# Reading a Predicted Interface: A Minibinder Against DivK

## The starting design and how it sits

The target is DivK, a polar-differentiation response regulator from Bacteroidota and a member of a family of bacterial signalling proteins. The binder is a 90-residue minibinder.

Target sequence: MNYSGKTALIADDDNYSAYLLSALLKRIGFDSIIVENGIQAVDTCRQHPEISLIMMDLSMPEMNGIEATKVIKSFMPEITIIAQTAYSIFGDKEKTIEAGCNAYLSKPIDKDELYAAIDRLIK

Starting design: MKYRERFKGYSPAEFLLALMEIYKDYKEAGDKKKAERVREEMREVLEENISPDNEEEVSEFLEALIKMAEGKISEEELAKLKRLFEELDQ

Backbone model:
């Protein structure tokens, strides 16, 4: 897998979570932009149309990841958004899919699951 | 719990970052016993990858990792941790 020249947006308010994702994505060639909330995620996507992947934490404060996903998909309908969450059992997956997320991963991110999702979704 | 097997193939920096997420989850759940076990795993990783003869330096980095996981890290401590992660990501 080699995604050199592609840019990922990481929307996560936990520095260490964002750093782990940035490191794992760098292994396969992505540059990363890190933002801390959904408002920043939306604004960054408006300014950076070259973003080809979004890692969206669903539990961010202020504008949550589901709302940010809906807004981003309204102007970037083809963007790949992979949701991440600590909570997976109580139907949040269905709301995540309804909002337009292309995949759903539990934290801490499993490297093999992440790469499999990217390989399936990014071409 | 065999974290080394779960995160096989992660660099030391990546492994520490994954352990920090697990630590935070157990702390938030009130599971002090499991949180302490994860803390000791982080210490072991640091000991293996930093000067093992310098217990003070290992304890200093471990404290910074815990502060980062808890959202209480200072800018100076964060800068120090970032340099460590760059060295470990070698």
């Amino acid at each position: 897998m080699n995604y050199s020249g592609k840019t990922a947006l990481i929307a996560d308010d936990d520095n260490y979570s964002a750093y782990l994702l940035s490191a794992l994505l760098k292994r396969i060639g992505f540059d990363s932009i890190i933002v801390e909330n959904g408002i920043q995620a939306v604004d960054t996507c408006r300014q950076h149309p070259e973003i080809s992947l979004i890692m969206m934490d669903l539990s961010m404060p202020e504008m949550n990841g589901i709302e940010a996903t809906k807004v981003i998909k309204s102007f970037m309908p083809e963007i790949t958004i992979i949701a991440q969450t600590a909570y997976s059992i109580f139907g949040d997956k269905e709301k995540t899919i309804e909002a337009g997320c292309n995949a759903y991963l539990s934290k801490p991110i499993d490297k093999d699951e992440l790469y499999a999702a990217i390989d399936r979704l990014i071409k | 719990m065999k974290y080394r097997e779960r995160f096989k193939g992660y660099s030391p920096a990546e492994f520490l970052l994954a352990l920090m997420e697990i630590y935070k989850d157990y702390k938030e759940a009130g599971d002090k016993k499991k949180a302490e076990r994860v803390r000791e795993e982080m210490r072991e990783v640091l000991e293996e990858n930093i000067s093992p003869d310098n217990e003070e330096e290992v304890s200093e980095f471990l404290e910074a990792l815990i502060k980062m996981a808890e959202g209480k890290i200072s800018e100076e401590e964060l800068a120090k941790l970032k340099r460590l992660f760059e060295e470990l990501d070698q």

Both the structures and the outcomes here are computed, not measured: each verdict on binding reflects how a structure prediction model rated the interface.

In the starting model, the binder's helix 2 does most of the work. Its Leu17 rests against Tyr16, Tyr19 and Leu20 of the target, while its Glu14 pairs with the target's Arg27 and covers Leu20, Ala23 and Leu24. Nearby, the binder's Lys24 forms a salt bridge with the target's Asp14. Before helix 2, the binder's Tyr10 hydrogen-bonds to the target's backbone at Ile109 and Lys111, and its Phe7 lies against the target's Pro108. On the other flank, binder residues Met68 and Lys82 reach the target's Tyr19. This design is the first template.

## Helix 2 and its neighbours

Problem: The first mutant is R6K/A69K, with one replacement in helix 1 and one in helix 4. What does adding a lysine at 69 and swapping one positive residue for another at 6 do?

Solution: The mutant is predicted to diminish binding greatly, so the template stands. In the template, Arg6 only grazes the target's Pro108, and Ala69 only grazes its Tyr16. The mutant has no reliable predicted placement, so its contacts cannot explain the drop.

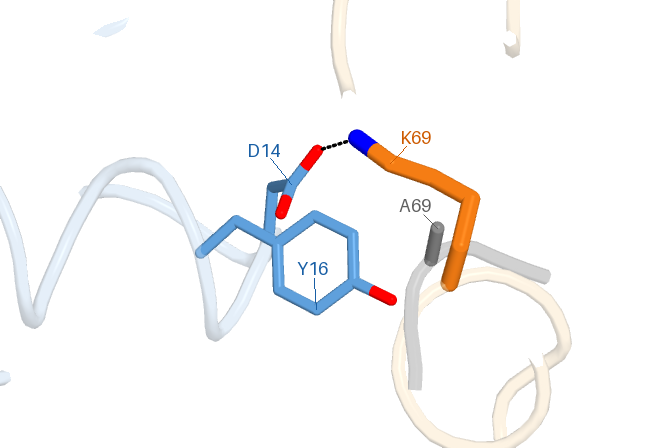
Close-up of A69K, with the target's Asp14 and Tyr16 drawn; the old side chain is gray, the new one orange and the target's residues blue. In every panel, a dashed line is a polar contact in that particular model; the text goes by what most predictions agree on, which may be fewer bonds.

Problem: A13L/D25Q changes two helix 2 positions that lack lasting target contacts. Can either find a use for its new side chain?

Solution: The modelled interaction gets much stronger, and this mutant becomes the template. Gln25 now hydrogen-bonds to the target's backbone at Ala86 and Lys107; Leu13 still has no lasting contact. Losing a negative charge while keeping a polar group probably suits this spot, though the pair was tested together. Elsewhere, the binder's Phe85 gains the target's Tyr19 as Lys82 loses it.

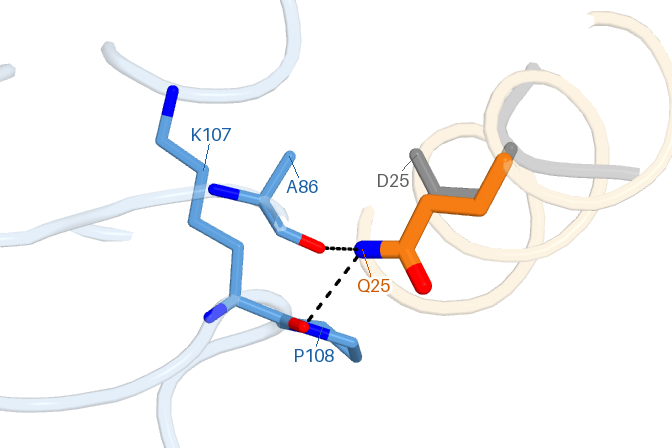
Close-up of D25Q, with the target's Ala86, Lys107 and Pro108 drawn.

Problem: L17M/E21L replaces one greasy side chain with another and a charged one with a greasy one, both in helix 2. Is more grease welcome here?

Solution: Affinity is expected to fall a long way, and the template is kept. Met17 still covers the target's Tyr16 and Tyr19 but loses Leu20. Leu21 gains Ser17 and loses Lys107, and it also removes a negative charge near the target's Asp14. That relief evidently does not rescue the pair; lost contacts at the binder's Glu14 and Met68 may contribute.

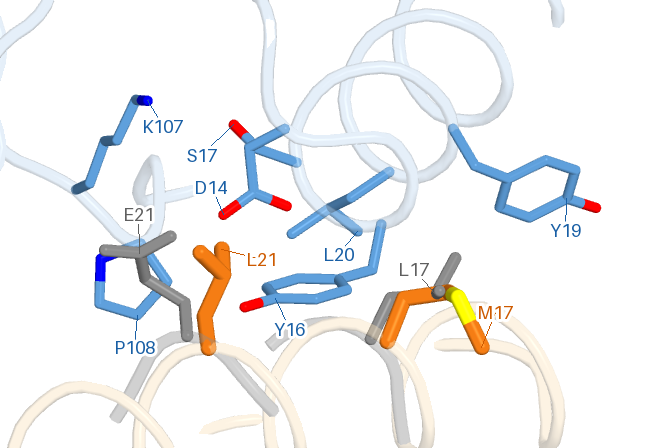
Close-up of E21L and L17M, with the target's Asp14, Tyr16, Ser17, Tyr19, Leu20, Lys107 and Pro108 drawn.

Problem: L17K/M68L puts a charge at position 17 of helix 2 and a different hydrophobic residue at position 68 of helix 4. How does the site take it?

Solution: Predicted binding weakens severely, leaving the template in place. Leu17 had been nestled against the target's Tyr16, Tyr19 and Leu20, and Met68 against Asn15, Tyr16 and Tyr19. The mutant's placement is unreliable. A charged lysine is probably a poor substitute in so greasy a setting, but M68L changed alongside it.

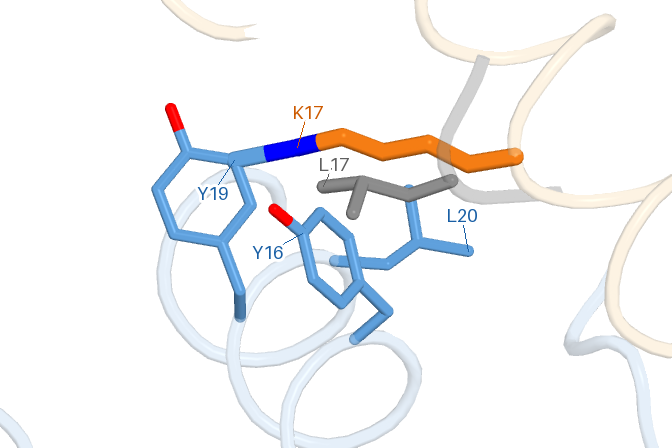
Close-up of L17K, with the target's Tyr16, Tyr19 and Leu20 drawn.

## The loop and the polar edge of helix 2

Problem: Y10F/Q25K removes a hydroxyl from the loop before helix 2 and places a positive charge at position 25. Do the polar groups matter?

Solution: This mutant is predicted to reduce affinity greatly, and the template is unchanged. Phe10 keeps its hold on the target's Leu20 and Lys111 and adds Leu24, but the hydrogen bonds to the backbone of Ile109 and Lys111 vanish. Lys25 likewise loses those to Ala86 and Lys107. The lost polar contacts probably matter, in shares that cannot be separated.

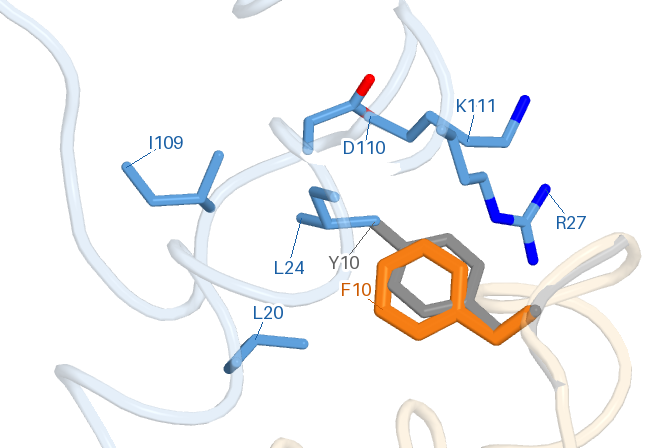
Close-up of Y10F, with the target's Leu20, Leu24, Arg27, Ile109, Asp110 and Lys111 drawn.

Problem: E21M/K24N removes two charges from helix 2, one negative and one positive. Can neutral side chains stand in?

Solution: The modelled interaction becomes far weaker, so the template carries on. Met21 keeps the target's Tyr16, Lys107 and Pro108 and even adds Ser17. Asn24, being uncharged, cannot keep the salt bridge to the target's Asp14, and it hardly meets Tyr16. That lost charge pair is a likely contributor, though new contacts from the binder's Leu65 to Tyr16 do not make up the difference.

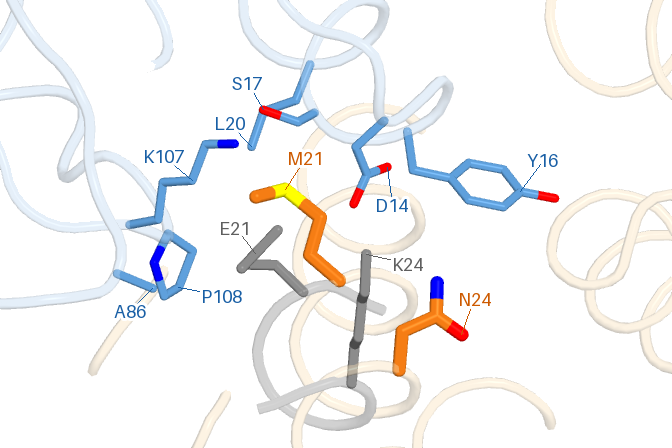
Close-up of E21M and K24N, with the target's Asp14, Tyr16, Ser17, Leu20, Ala86, Lys107 and Pro108 drawn.

Problem: L16V/M20V gives helix 2 two valines in place of larger hydrophobic residues. What does the trimming do?

Solution: Predicted binding is boosted, and the mutant becomes the new template. Val20 still rests against the target's Tyr16, as Met20 did, while residue 16 has no lasting contact before or after. The binder's Lys24 picks up a hydrogen bond and closer packing with Tyr16. Perhaps the smaller side chains leave it room, but the contacts do not prove this.

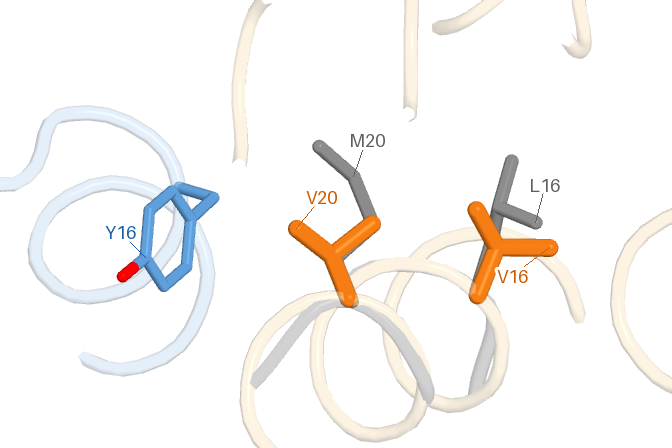
Close-up of M20V and L16V, with the target's Tyr16 drawn.

## Helix 1 and the charged positions

Problem: F7H/E28R exchanges an aromatic residue in helix 1 for a more polar one and reverses a charge in helix 2. Does the target notice?

Solution: Affinity is expected to drop heavily, and the template remains. Phe7 had sat against the target's Pro108; His7 finds no lasting partner. Position 28 has none in either version. The binder's Ala18 also loses Pro108, and its Phe85 loses Tyr19. Histidine's greater polarity may suit the proline less well, although E28R cannot be cleared of blame.

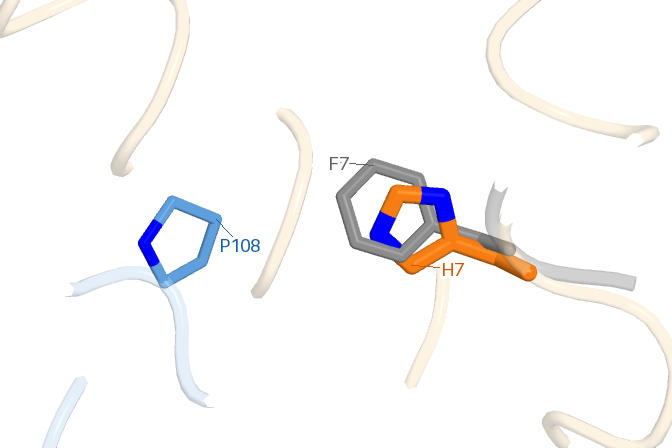
Close-up of F7H, with the target's Pro108 drawn.

Problem: E14L/E21K alters both glutamates of helix 2, making one greasy and the other positive. Are these charges replaceable?

Solution: The mutant is predicted to diminish binding drastically, and the template holds. Glu14 had paired with the target's Arg27 while covering Leu20, Ala23 and Leu24; Glu21 had lain against Tyr16, Lys107 and Pro108. No dependable placement survives. Leucine cannot form the salt bridge to Arg27, which probably hurts, but the two changes are not separated.

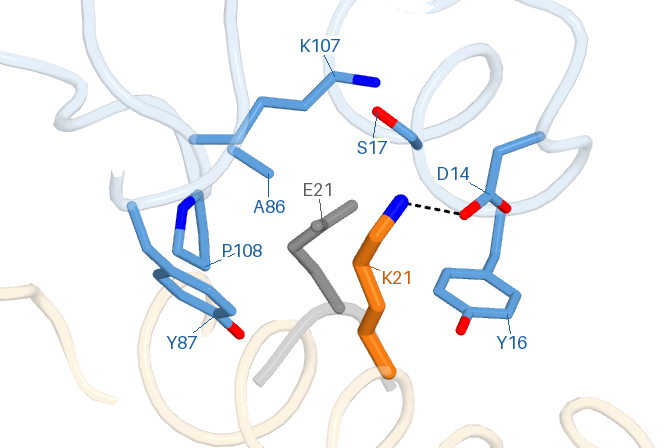
Close-up of E21K, with the target's Asp14, Tyr16, Ser17, Ala86, Tyr87, Lys107 and Pro108 drawn.

Problem: L17R/Q25E brings a positive charge to position 17 and a negative one to position 25. Can helix 2 carry them?

Solution: The modelled interaction is much weaker, and the template stays. Leu17 had filled the space by the target's Tyr16, Tyr19 and Leu20, and Gln25 had hydrogen-bonded to the backbone of Ala86 and Lys107. The model gives no trustworthy pose for the mutant. Charge in the greasy patch around position 17 is a plausible cause, with Q25E an unresolved partner.

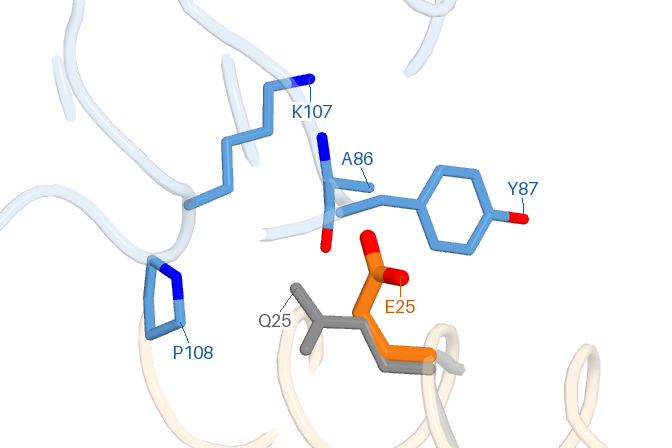
Close-up of Q25E, laid onto the earlier design's pose, with the target's Ala86, Tyr87, Lys107 and Pro108 drawn.

Problem: E14D/L78W shortens an acid in helix 2 and enlarges a hydrophobic residue in helix 5. Is keeping the charge enough?

Solution: Predicted affinity falls steeply, so the template is retained. Asp14 keeps the salt bridge to the target's Arg27 but gives up Leu20, Ala23 and Leu24, probably because it is shorter. Trp78 gains firm contact with Asn15 and Tyr19. Those gains do not carry the pair, which also loses the hydrogen bond from the binder's Gly9 backbone to Arg27.

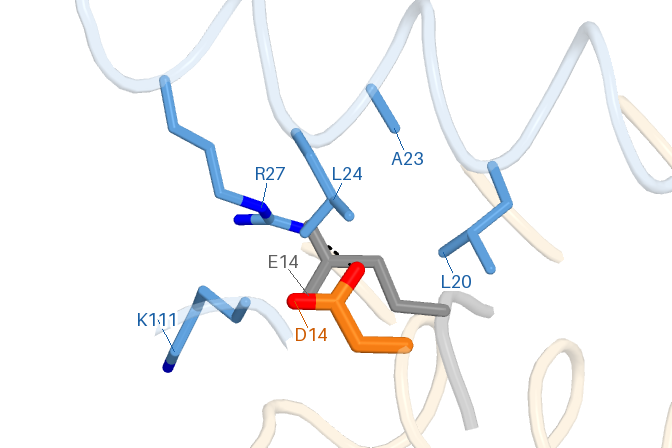
Close-up of E14D, with the target's Leu20, Ala23, Leu24, Arg27 and Lys111 drawn.

Problem: K24R/A69K keeps a positive charge at position 24 of helix 2 and adds one at position 69 of helix 4. Will arginine do lysine's job?

Solution: The mutant is expected to reduce affinity greatly, and the template persists. Arg24 retains the salt bridge to the target's Asp14 but loses the hydrogen bond and packing with Tyr16, which Lys69 now covers instead. Charge alone therefore seems insufficient at 24, though A69K may share the cost.

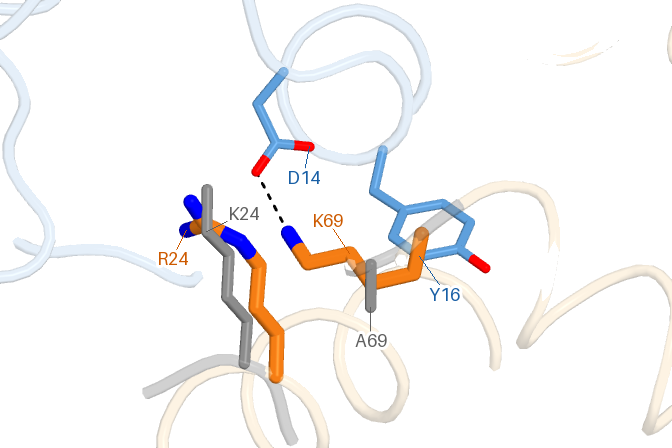
Close-up of K24R and A69K, with the target's Asp14 and Tyr16 drawn.

## The loop and helix 5

Problem: S11T/L84I makes two modest replacements, one in the loop and one in helix 5. Can such small changes register?

Solution: Binding is predicted to improve, and this mutant becomes the template. Residue 11 merely brushes the target's Arg27 before and after, and residue 84 has no lasting contact either way. The contacts do not explain the gain.

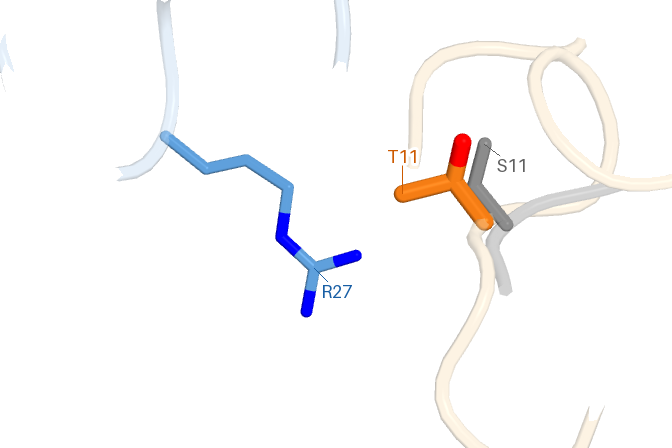
Close-up of S11T, with the target's Arg27 drawn.

Problem: Y10V/K82F strips polar groups from the loop and from helix 5. Does hydrophobic contact compensate?

Solution: The modelled interaction weakens markedly, and the template is kept. Val10 still touches the target's Lys111 but cannot hydrogen-bond to the backbone of Ile109 and Lys111. Phe82 stays against Tyr19 without the hydrogen bond Lys82 made. Loss of polarity at both places is a reasonable suspect.

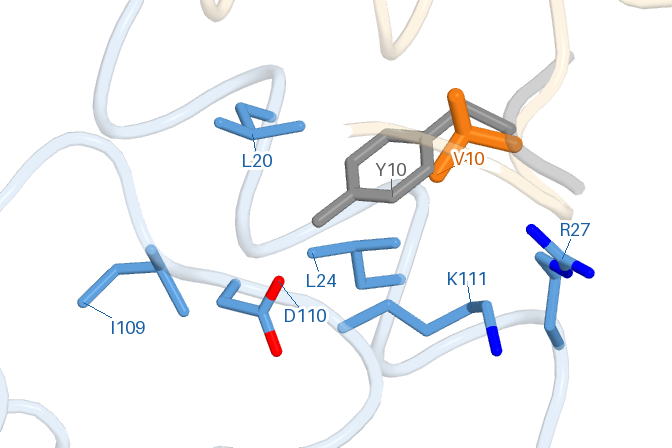
Close-up of Y10V, with the target's Leu20, Leu24, Arg27, Ile109, Asp110 and Lys111 drawn.

Problem: T11V/L78F makes the loop position greasier and puts an aromatic ring in helix 5. Do extra contacts help?

Solution: Binding is predicted to diminish strongly; the template does not change. Phe78 gains the target's Asn15, Tyr16 and Tyr19, while Val11 brushes Arg27 just as Thr11 did. Yet the binder's Leu17 and Glu21 lose Tyr16, and its Glu14 loses Leu24. The bulky ring may disturb helix 2's contacts, but that is only an inference.

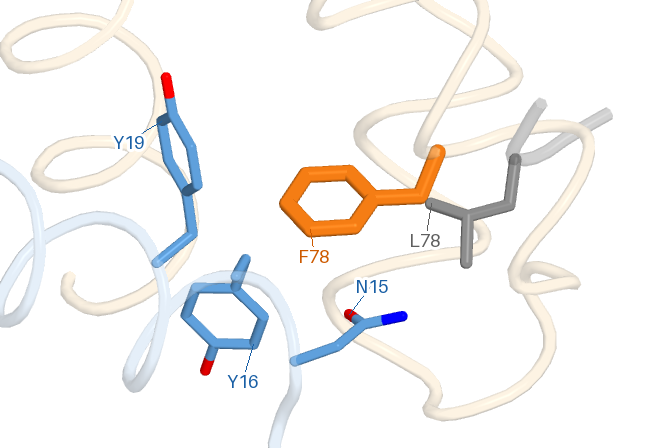
Close-up of L78F, with the target's Asn15, Tyr16 and Tyr19 drawn.

Problem: Q25D/I73L returns an acid to position 25 of helix 2 and swaps similar hydrophobic residues in a loop. What follows?

Solution: Affinity is expected to suffer badly, and the template survives. Asp25 loses the hydrogen bonds to the target's backbone at Ala86 and Lys107, and Leu73 loses a faint touch on Asn15. The binder's Phe7 also leaves Pro108. Asp25's charge and shorter length probably both count against it.

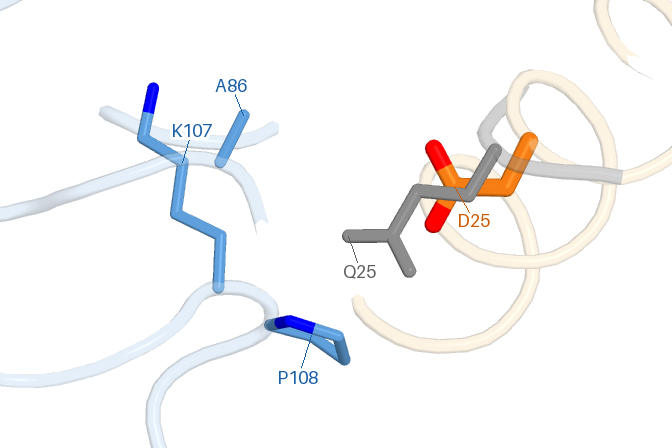
Close-up of Q25D, with the target's Ala86, Lys107 and Pro108 drawn.

## Across helices 2 and 5

Problem: T11S/V20M restores the starting residues at a loop position and a helix 2 position. Does the template depend on them?

Solution: The mutant is predicted to weaken binding, though less severely than most losing mutants, and the template stays. Met20 still lies against the target's Tyr16, and Ser11 still grazes Arg27. What disappears is the Lys24 hydrogen bond to Tyr16 and Lys82's packing on Tyr19. Methionine's larger size may be involved.

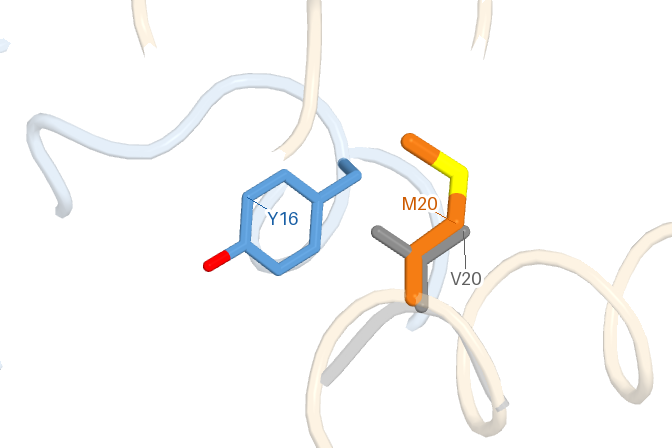
Close-up of V20M, with the target's Tyr16 drawn.

Problem: E14P/F85A puts proline in helix 2 and trims an aromatic residue in helix 5 to alanine. What remains of the interface?

Solution: The modelled interaction is greatly weakened, so the template is untouched. Glu14 had covered the target's Leu20, Ala23 and Leu24 and paired with Arg27; Phe85 had rested on Tyr19. The mutant has no reliable pose. Proline carries no charge to pair with Arg27, a probable part of the loss.

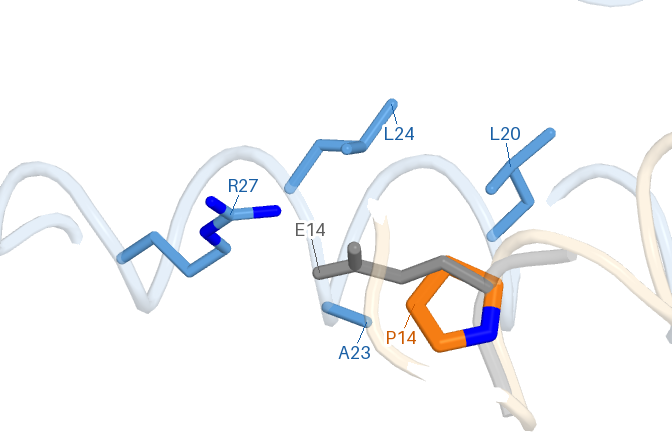
Close-up of E14P, laid onto the earlier design's pose, with the target's Leu20, Ala23, Leu24 and Arg27 drawn.

Problem: E21I/F85A exchanges an acid for a greasy residue in helix 2 and again trims position 85. Which contacts endure?

Solution: Predicted binding drops sharply, and the template is retained. Ile21 keeps the target's Tyr16, Lys107 and Pro108 and adds Ser17. Ala85 is too small to keep Phe85's contact with Tyr19, and the binder's Lys82 loses Tyr19 as well. Weaker cover of Tyr19 is a likely factor, but E21I is not exonerated.

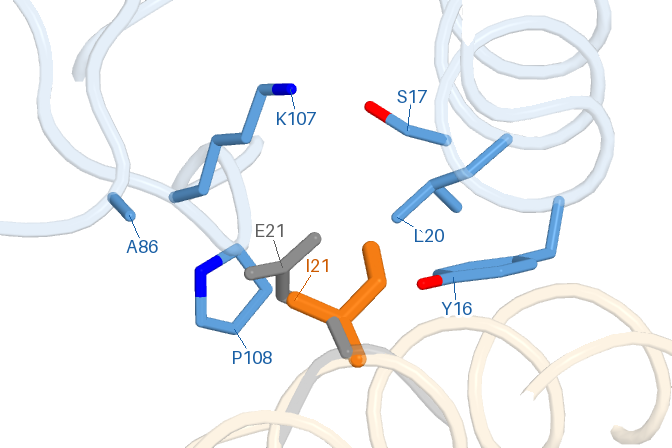
Close-up of E21I, with the target's Tyr16, Ser17, Leu20, Ala86, Lys107 and Pro108 drawn.

## The best design

The overall best is the template carrying A13L/D25Q, L16V/M20V and S11T/L84I. It is predicted to bind far better than the starting design, with a confidently modelled interface.

Final design: MKYRERFKGYTPLEFVLALVEIYKQYKEAGDKKKAERVREEMREVLEENISPDNEEEVSEFLEALIKMAEGKISEEELAKLKRIFEELDQ

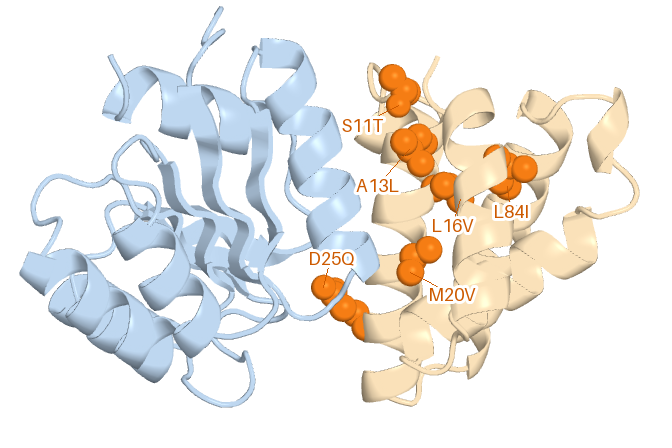
The whole final complex, with the target pale blue, the binder pale orange and the side chains that differ from the start shown as orange spheres.

## What this target wants from a binder

The predictions favor a helix 2 with a greasy core and precise polar edges. Position 17 should be leucine against the target's Tyr16, Tyr19 and Leu20; lysine, arginine and even methionine all appear in losing pairs. Position 14 wants glutamate, long enough to cover Leu20, Ala23 and Leu24 and charged to pair with Arg27. Lysine at 24 serves both Asp14 and Tyr16, and glutamine at 25 reaches the backbone of Ala86 and Lys107.

Around that helix, the predictions favor tyrosine at 10 for its backbone hydrogen bonds, phenylalanine at 7 against Pro108, and phenylalanine at 85 against Tyr19. Valine at 20 looks preferable to methionine. Glutamate at 21 is best left alone: leucine, methionine, lysine and isoleucine all sit in losing pairs, for reasons the contacts do not settle.

What to avoid is charge at 17, lost polarity at 10 and 25, and large aromatics at 78, where added contacts came with poorer predictions. Because every mutant carried two replacements, these are leanings for each position, not isolated proofs.